# Fitting a nanobody to a mixed surface of holo-[acyl-carrier-protein] synthase

How does a protein grip a surface where greasy and charged side chains lie side by side? Covering the nonpolar groups pays, but stripping water from a charge costs energy unless a partner is waiting. That was the problem posed by our site, a patch of helices, strand and loops on Helicobacter holo-[acyl-carrier-protein] synthase.

Here is the target: MEIGVDIVSIFRIKKILDKHADAFLKKFLSLEEIALTKYNPQTIAGFWAAKEACSKALGVGIGKHLSFLDIQLTKNHNNAPLITLINNKMEYFEIKNLKVSITHETEFAIAVVIAQ

And here is the starting nanobody: EVQLVESGGGLVQPGRSLTLSCAASGFTFRNTLMGWYRQAPGKQRELVALIINAATNMADSVKGRFTISRDNAKNSIYLQMNSLRPEDTALYYCAKINPGYDKPPASSVDYWGQGTQVTVSS

Here is the predicted structure of the unmutated complex.
């Protein structure tokens, strides 16, 4: 069982979105995930933090073994965030379960991921 | 009242091209996830393409041959279909999609158009 945490500046996300929203979002989110954010900078920052925290929990970071698009955020029937790996990465990292919690305050979004 | 009206279907020979159009009304078009699905005879509806604003994704079976686009001034999305094959024969549906799933199954579609028939035959 491993844990990862990350924090992301919402202000920095806002600046990027002002210039290159769709090009930026497409690099780390699926179209379903982009729609879930409703283009809200707080939510986008939370999703970025969640994917970074996931990479830390898996012990590899985003790179050769794990891309942002290998990590998918969805929601359950209670609108709580769910996180999983696609492209056979659950098997690759030998992960049975991933849990995520995301919160944000005025300037920052924070996410915690537990891998088991 | 949400309405999605498809047009542009028809009978074409293999290797030829068609452009499908979907005119949307009754909702805020910007930031809304939309797509094209198709249903071949005896098969379930399957996703063909997704679009939200300028971001797009194509199903593997049509990648490189089909392109999805949108025109905000006309509240419309388009499916450009090149190099058509007999297996592309299907009823094609425009869809307004509810986000929140790890992929958008037909059951996640909020509103369907009535469909436009594409038939690829010699």
């Amino acid at each position: 069982m491993e844990i990862g945490v990350d924090i992301v500046s919402i202000f920095r996300i806002k600046k990027i979105l002002d210039k290159h929203a769709d090009a930026f979002l497409k690099k780390f989110l699926s179209l379903e995930e982009i729609a879930l954010t409703k283009y809200n900078p707080q939510t986008i920052a939370g999703f970025w933090a969640a994917k970074e925290a996931c990479s830390k929990a898996l012990g590899v970071g985003i790179g050769k073994h794990l891309s942002f698009l290998d990590i998918q955020l969805t929601k359950n029937h209670n609108n709580a965030p769910l996180i999983t790996l696609i492209n056979n990465k659950m098997e690759y990292f030998e992960i049975k379960n991933l849990k995520v919690s995301i919160t944000h305050e005025t300037e920052f979004a924070i996410a915690v991921v537990i891998a088991q | 009242e949400v309405q999605l009206v498809e047009s542009g279907g028809g009978l074409v020979q293999p290797g030829r091209s068609l452009t499908l159009s979907c005119a949307a009304s009754g909702f805020t078009f910007r930031n809304t996830l939309m797509g094209w699905y198709r249903q071949a005879p005896g098969k379930q509806r399957e996703l063909v393409a997704l679009i939200i604003n300028a971001a797009t994704n194509m199903a593997d079976s049509v990648k490189g041959r089909f392109t999805i686009s949108r025109d905000n001034a006309k509240n419309s999305i388009y499916l450009q279909m090149n190099s058509l094959r007999p297996e592309d024969t299907a009823l094609y549906y425009c869809a307004k999609i509810n986000p929140g799933y790890d992929k958008p199954p037909a059951s996640s579609v909020d509103y369907w158009g009535q469909g436009t028939q594409v038939t690829v035959s010699s």

Numbering runs sequentially along each chain, without an antibody scheme. Every structure and binding effect I describe was computed, not observed. Each trial was made on the best design so far, which I'll call the template, and was compared with it.

## Single positions in the three binding loops

Trial 1 made the substitution L33K in the binder's CDR1. The starting design had no dependable pose, so I can't say what the leucine touched. L33K likely disfavored complex formation, and it was dropped. The variant could not be placed reliably either, so any penalty for trading a nonpolar group for a charge remained a guess.

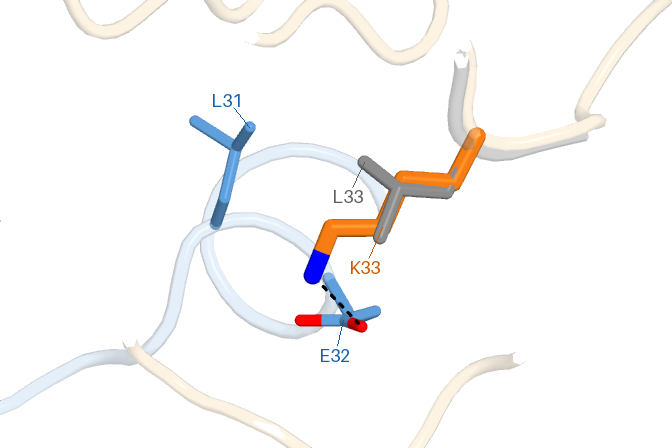
L33K, with the old binder laid onto the new pose, the old side chain in gray, the new in orange, and target L31 and E32 in blue. The close-ups each come from a single predicted structure, whose polar contacts are dashed; a bond that most other predictions lack is treated as absent in the text.

Trial 2 made N53V in CDR2, again with the old residue's partners unknown. Were N53V adopted, the prediction said, the target would be held more weakly, so the template stayed. Valine lacks asparagine's hydrogen-bonding amide, but there was no trustworthy pose to show whether that mattered.

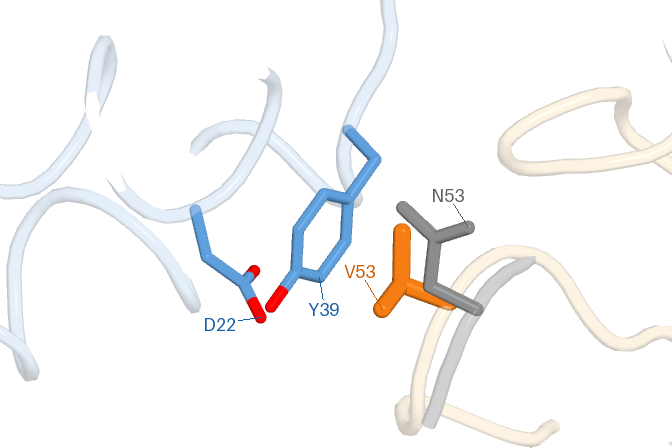
N53V near target D22 and Y39, with the old binder laid onto the new pose.

Trial 3 made D102E in CDR3, where the aspartate likewise had no assignable contacts. As a result, predicted affinity increased greatly, and this variant became the template. Now a pose emerged: binder E102 formed a backbone-to-backbone hydrogen bond with target K75 and rested against target L82. Notice that the charge stayed the same. Perhaps the extra methylene gave enough reach for the loop to settle beside the target's strand.

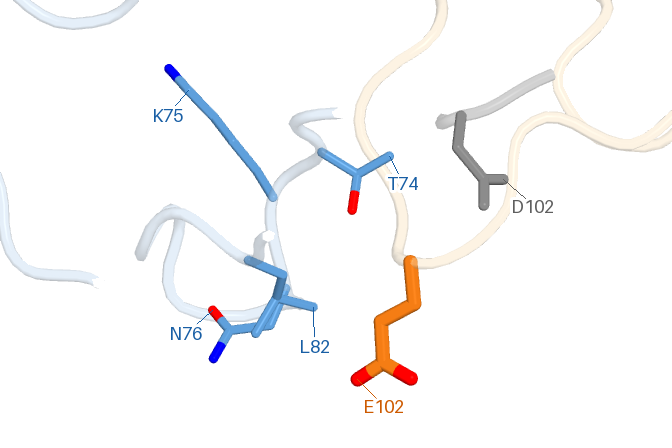
D102E near target T74, K75, N76 and L82, with the old binder laid onto the new pose.

## The target's strand and the neighboring helix

Trial 4 combined N53V in CDR2 with G100D, Y101F and E102A in CDR3. Binder N53 had hydrogen-bonded to target Y39, G100 had grazed target L36, K75 and N76, Y101 had leaned on target H77, and E102 had met target K75 and L82. The binder bearing these substitutions was predicted to engage far less tightly than the template. No reliable pose remained. Losing the amide and the glutamate fitted the earlier results, though neither was isolated here.

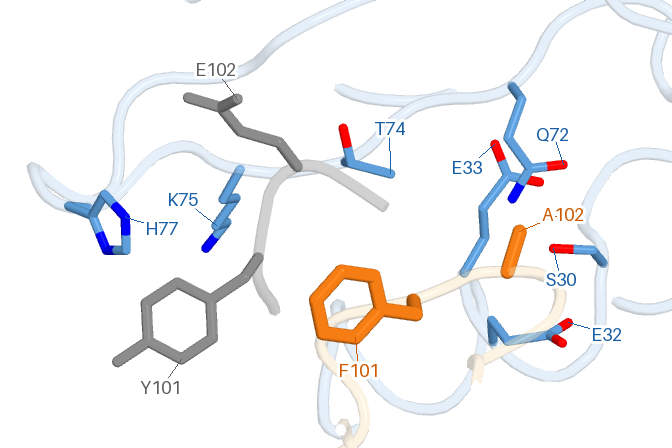
Y101F and E102A near target T74, K75 and H77, with the variant laid onto the earlier pose.

Trial 5 made N31W and L33V in CDR1, with I51E and I52W in CDR2. Binder N31 had lain against target Y39, and binder L33 against target L31, E32 and A35. Binder I51 had just reached target L31, while I52 had covered target L31, I34, A35 and Y39. Here's what the set did: it sharply lowered computed affinity. The pose became uncertain. Two bulky indoles and a new charge may have been too much for this largely nonpolar patch.

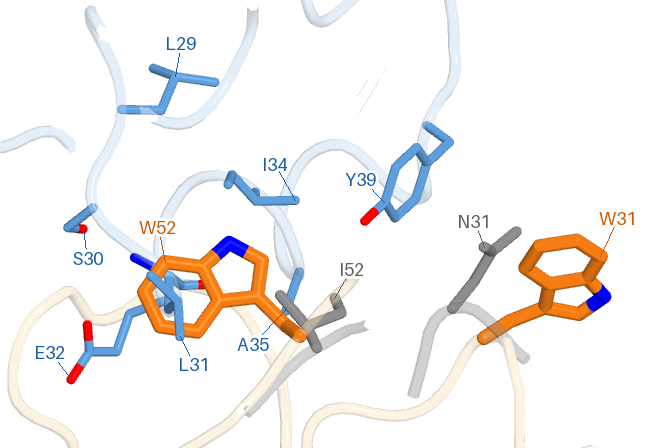
I52W and N31W near target L31, I34, A35 and Y39, with the variant laid onto the earlier pose.

Trial 6 made Y101P, replacing the CDR3 ring that had rested on target H77. Y101P likely disfavored complex formation, and strongly. The binder could no longer be placed with confidence. Proline restricts the backbone and removes its amide hydrogen, so I suspect it distorted the loop just beside E102.

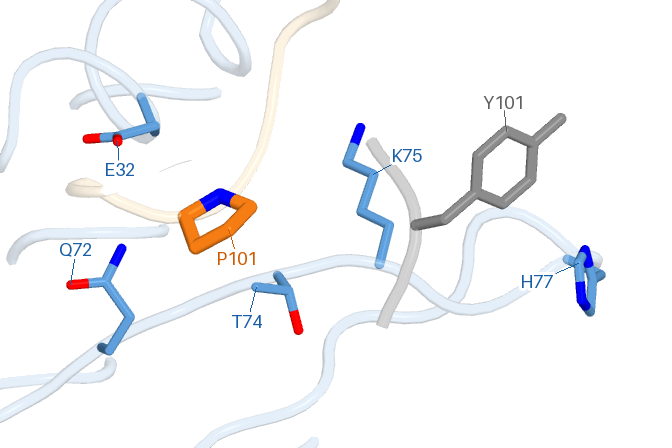
Y101P near target T74, K75 and H77, with the variant laid onto the earlier pose.

Trial 7 spanned all three loops with N31L, I52Y, T56V and P99I. Binder N31 had touched target Y39, I52 had covered the nonpolar patch, T56 had made a backbone hydrogen bond to target K26, and P99 had sat against target E32, A35 and L36. Were these adopted, the modelled hold on the target would be far weaker. No clear pose survived. Crowding at position 52 or a looser CDR3 could have contributed, but the effects could not be separated.

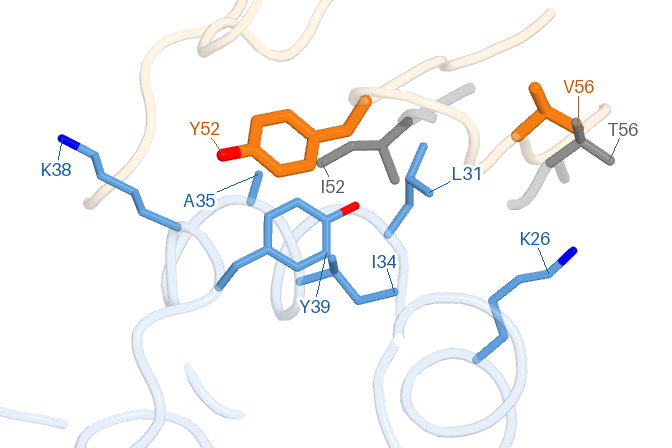
I52Y and T56V with target K26, L31, I34, A35 and Y39.

Trial 8 made I51L in CDR2, where the isoleucine had only brushed target L31. As a result, predicted affinity decreased. The leucine brushed the same residue, and binder N53 gained packing against target Y39, but over in CDR3, E102 lost both its backbone bond to target K75 and its contact with target L82. Moving one methyl branch may have shifted how the whole binder sat.

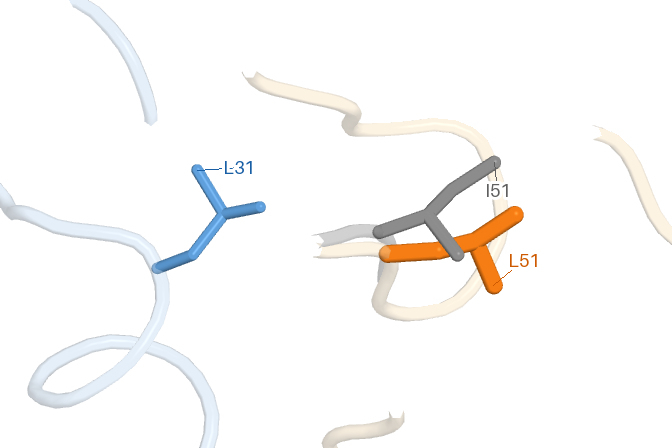
I51L with target L31.

Trial 9 made P99W in CDR3, replacing the proline that had nestled against target E32, A35 and L36. The binder bearing P99W was expected to engage much less tightly than the template. It had no dependable pose. Proline is compact and stiffens a loop, and tryptophan probably sacrificed both the fit against the helix and that restraint.

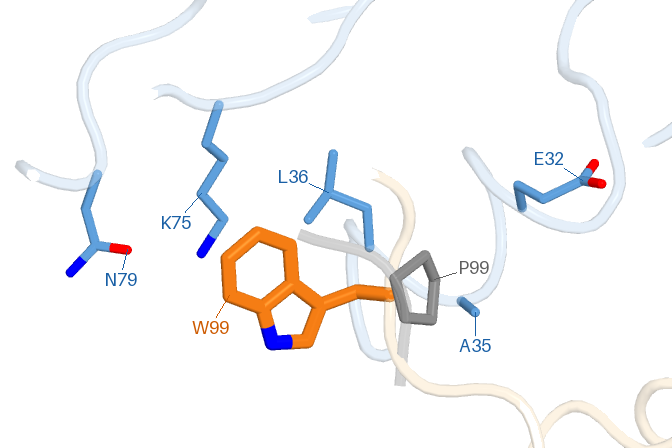
P99W with target E32, A35, L36, K75 and N79.

Trial 10 made P104E, farther along CDR3, at a proline with no lasting target contact. Here's what that did: it greatly lowered predicted affinity, and left the pose unresolved. Lost contacts couldn't explain this. The proline may have shaped the loop, or the added charge may have been unwelcome.

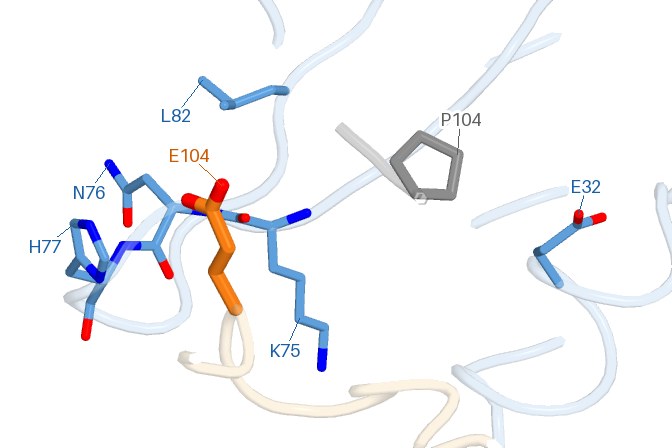
P104E with target E32, K75, N76, H77 and L82, the variant laid onto the earlier pose.

## CDR2 and the helical face

Trial 11 made N31I and L33W in CDR1, with L50D and N53K in CDR2. Binder N31 and N53 had both met target Y39, binder L33 had lain along target L31, E32 and A35, and binder L50 had touched target L31. Together the substitutions likely disfavored complex formation by a wide margin. No convincing pose was found. A carboxylate beside a target leucine was one plausible cost, and the bulk of tryptophan another.

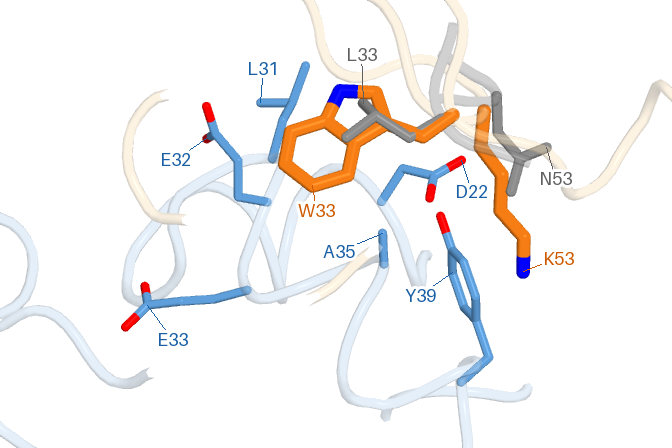
L33W and N53K near target L31, E32, A35 and Y39, with the variant laid onto the earlier pose.

Trial 12 made N53R, A54T and T56L in CDR2, with P104A in CDR3. Binder N53 had bonded to target Y39, A54 had met target D22 through packing and a backbone hydrogen bond, and T56 had bonded to target K26; P104 had no steady partner. Were this set adopted, the target would be held far more weakly, by prediction. The pose was again uncertain. Positions 53 and 104 had each fared poorly when changed alone, although to different residues, so both were suspects.

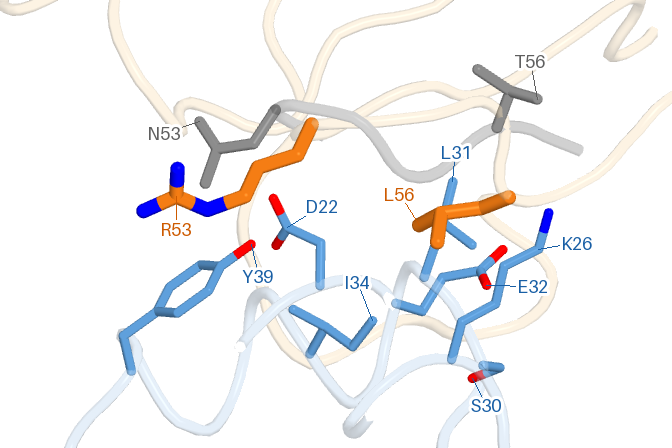
N53R and T56L near target D22, K26, L31 and Y39, with the variant laid onto the earlier pose.

## CDR3 along the strand, CDR2 across the helices

Trial 13 made Y101V on a template that still carried only D102E. The tyrosine had rested against target H77. As a result of Y101V, computed affinity increased, and the variant became the template. The valine lightly touched target T74, K75, N76, H77 and L82, while binder E102 lost its packing on target L82. In this model, the backbone of binder G100 hydrogen-bonded to target T74. Valine favors an extended backbone and, unlike proline, keeps its amide hydrogen, which may have helped the loop lie along the strand.

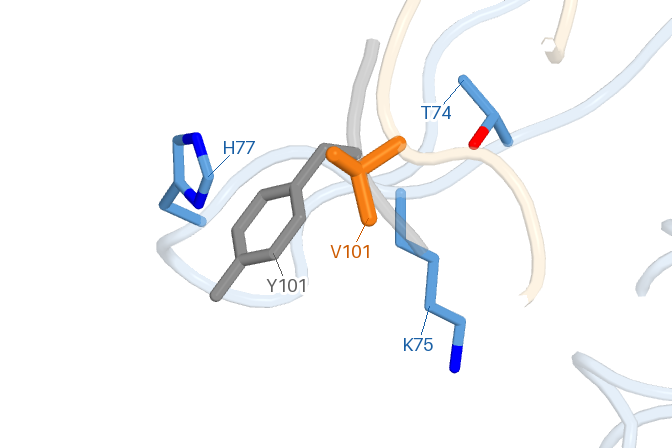
Y101V with target T74, K75 and H77.

Trial 14 made A55L and N57R in CDR2, with G100V and V101Y in CDR3. Binder A55 and N57 had both touched target L31, G100 had bonded to target T74, and V101 had skimmed the strand. The binder bearing all four was predicted to engage more tightly than the template, and replaced it.

Binder L55 now spread across target D22, K26 and L31, and R57 formed a salt bridge with target E32. Binder V100 grazed target K75, and the restored Y101 rested on target T74. Meanwhile binder A54 lost its hold on target D22, and T56 its bond to target K26. Broader packing and a paired charge plausibly outweighed those losses, but no single substitution could take the credit. Nor did this show that tyrosine had become preferable to valine.

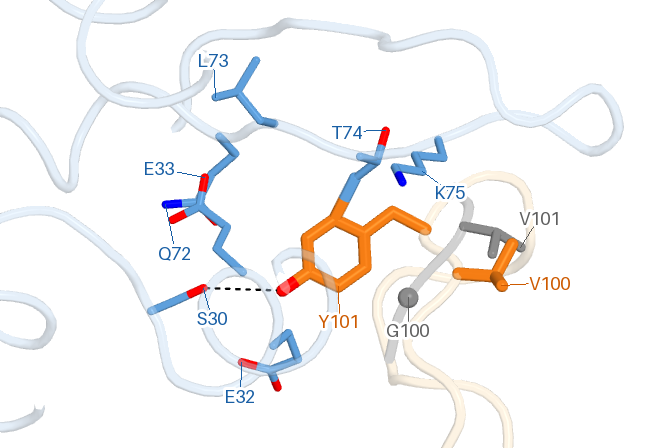
V101Y and G100V with target E32, Q72, T74 and K75.

Trial 15 made I52V and L55F in CDR2, with P99I and Y101W in CDR3. Binder I52 had covered target L31, I34, A35 and Y39, and L55 had covered target D22, K26 and L31. Binder P99 had met target E32, A35 and L36, and Y101 target T74. Here's what these did: they lowered modelled affinity substantially.

Binder V52 no longer reached target I34 or Y39, I99 lost target A35, and L33 lost target E32. Yet binder F55 added target I34, W101 added packing on target L36 and backbone bonds to target T74 and K75, and L50 and R57 both gained target L31. So new contacts were no guarantee. A poorer fit against the helix may have outweighed them all.

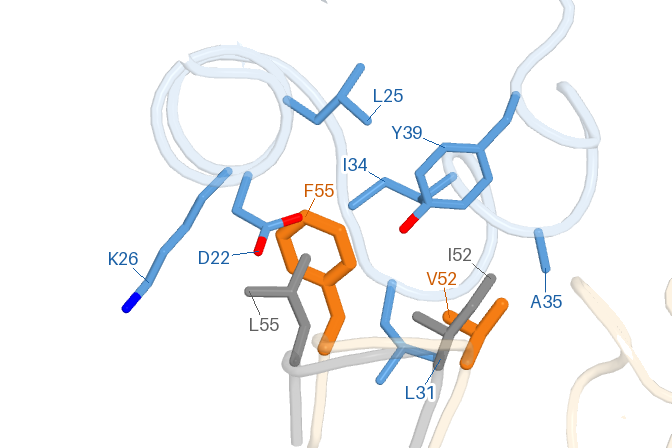
L55F and I52V with target D22, K26, L31, I34, A35 and Y39.

Trial 16 made I52F alone, at the CDR2 isoleucine that had spanned target L31, I34, A35 and Y39. I52F likely disfavored complex formation, and the template stayed. The ring kept the other partners but lost target L31, while binder Y101 gained a backbone hydrogen bond to target T74. A flat ring apparently followed this patch less well than isoleucine did.

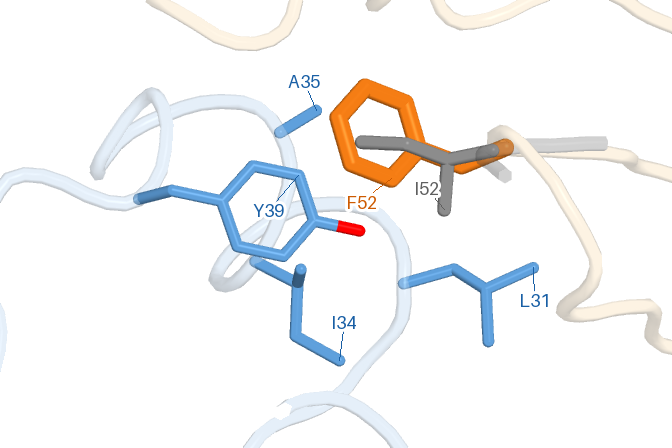
I52F with target L31, I34, A35 and Y39.

## The whole interface

The best design overall came from trial 14 and differed from the start by A55L, N57R, G100V and D102E. Its predicted binding was far better than the start's, although the modelled interface carried only moderate confidence.

Here is its sequence: EVQLVESGGGLVQPGRSLTLSCAASGFTFRNTLMGWYRQAPGKQRELVALIINALTRMADSVKGRFTISRDNAKNSIYLQMNSLRPEDTALYYCAKINPVYEKPPASSVDYWGQGTQVTVSS

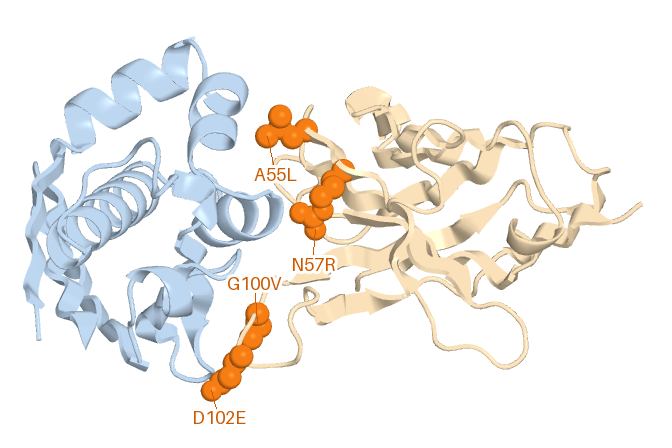
The final complex, with the target pale blue, the binder pale orange, and side chains that differ from the start as orange spheres.

So what did this target want? Against the helix, the predictions favored compact nonpolar side chains: binder L33 on target E32 and A35, binder I52 across target L31, I34, A35 and Y39, and binder P99 on target E32, A35 and L36. Beside target Y39, they favored keeping binder N53 as a hydrogen-bond partner; binder N31 also touched that ring but was never varied alone. At the rim, the preferred design placed leucine at binder position 55 and arginine at 57, opposite target E32, though these were supported only as part of a group.

Along the strand, the predictions strongly favored glutamate over aspartate at binder position 102, which finally rested on target N76 and hydrogen-bonded to the backbone of target H77. Binder position 101 accommodated valine or tyrosine. The predictions argued against proline there, lysine at 33, and aromatic bulk at 52 or 99. They also favored keeping binder I51 and P104, which seemed to matter despite having little or no contact with the target.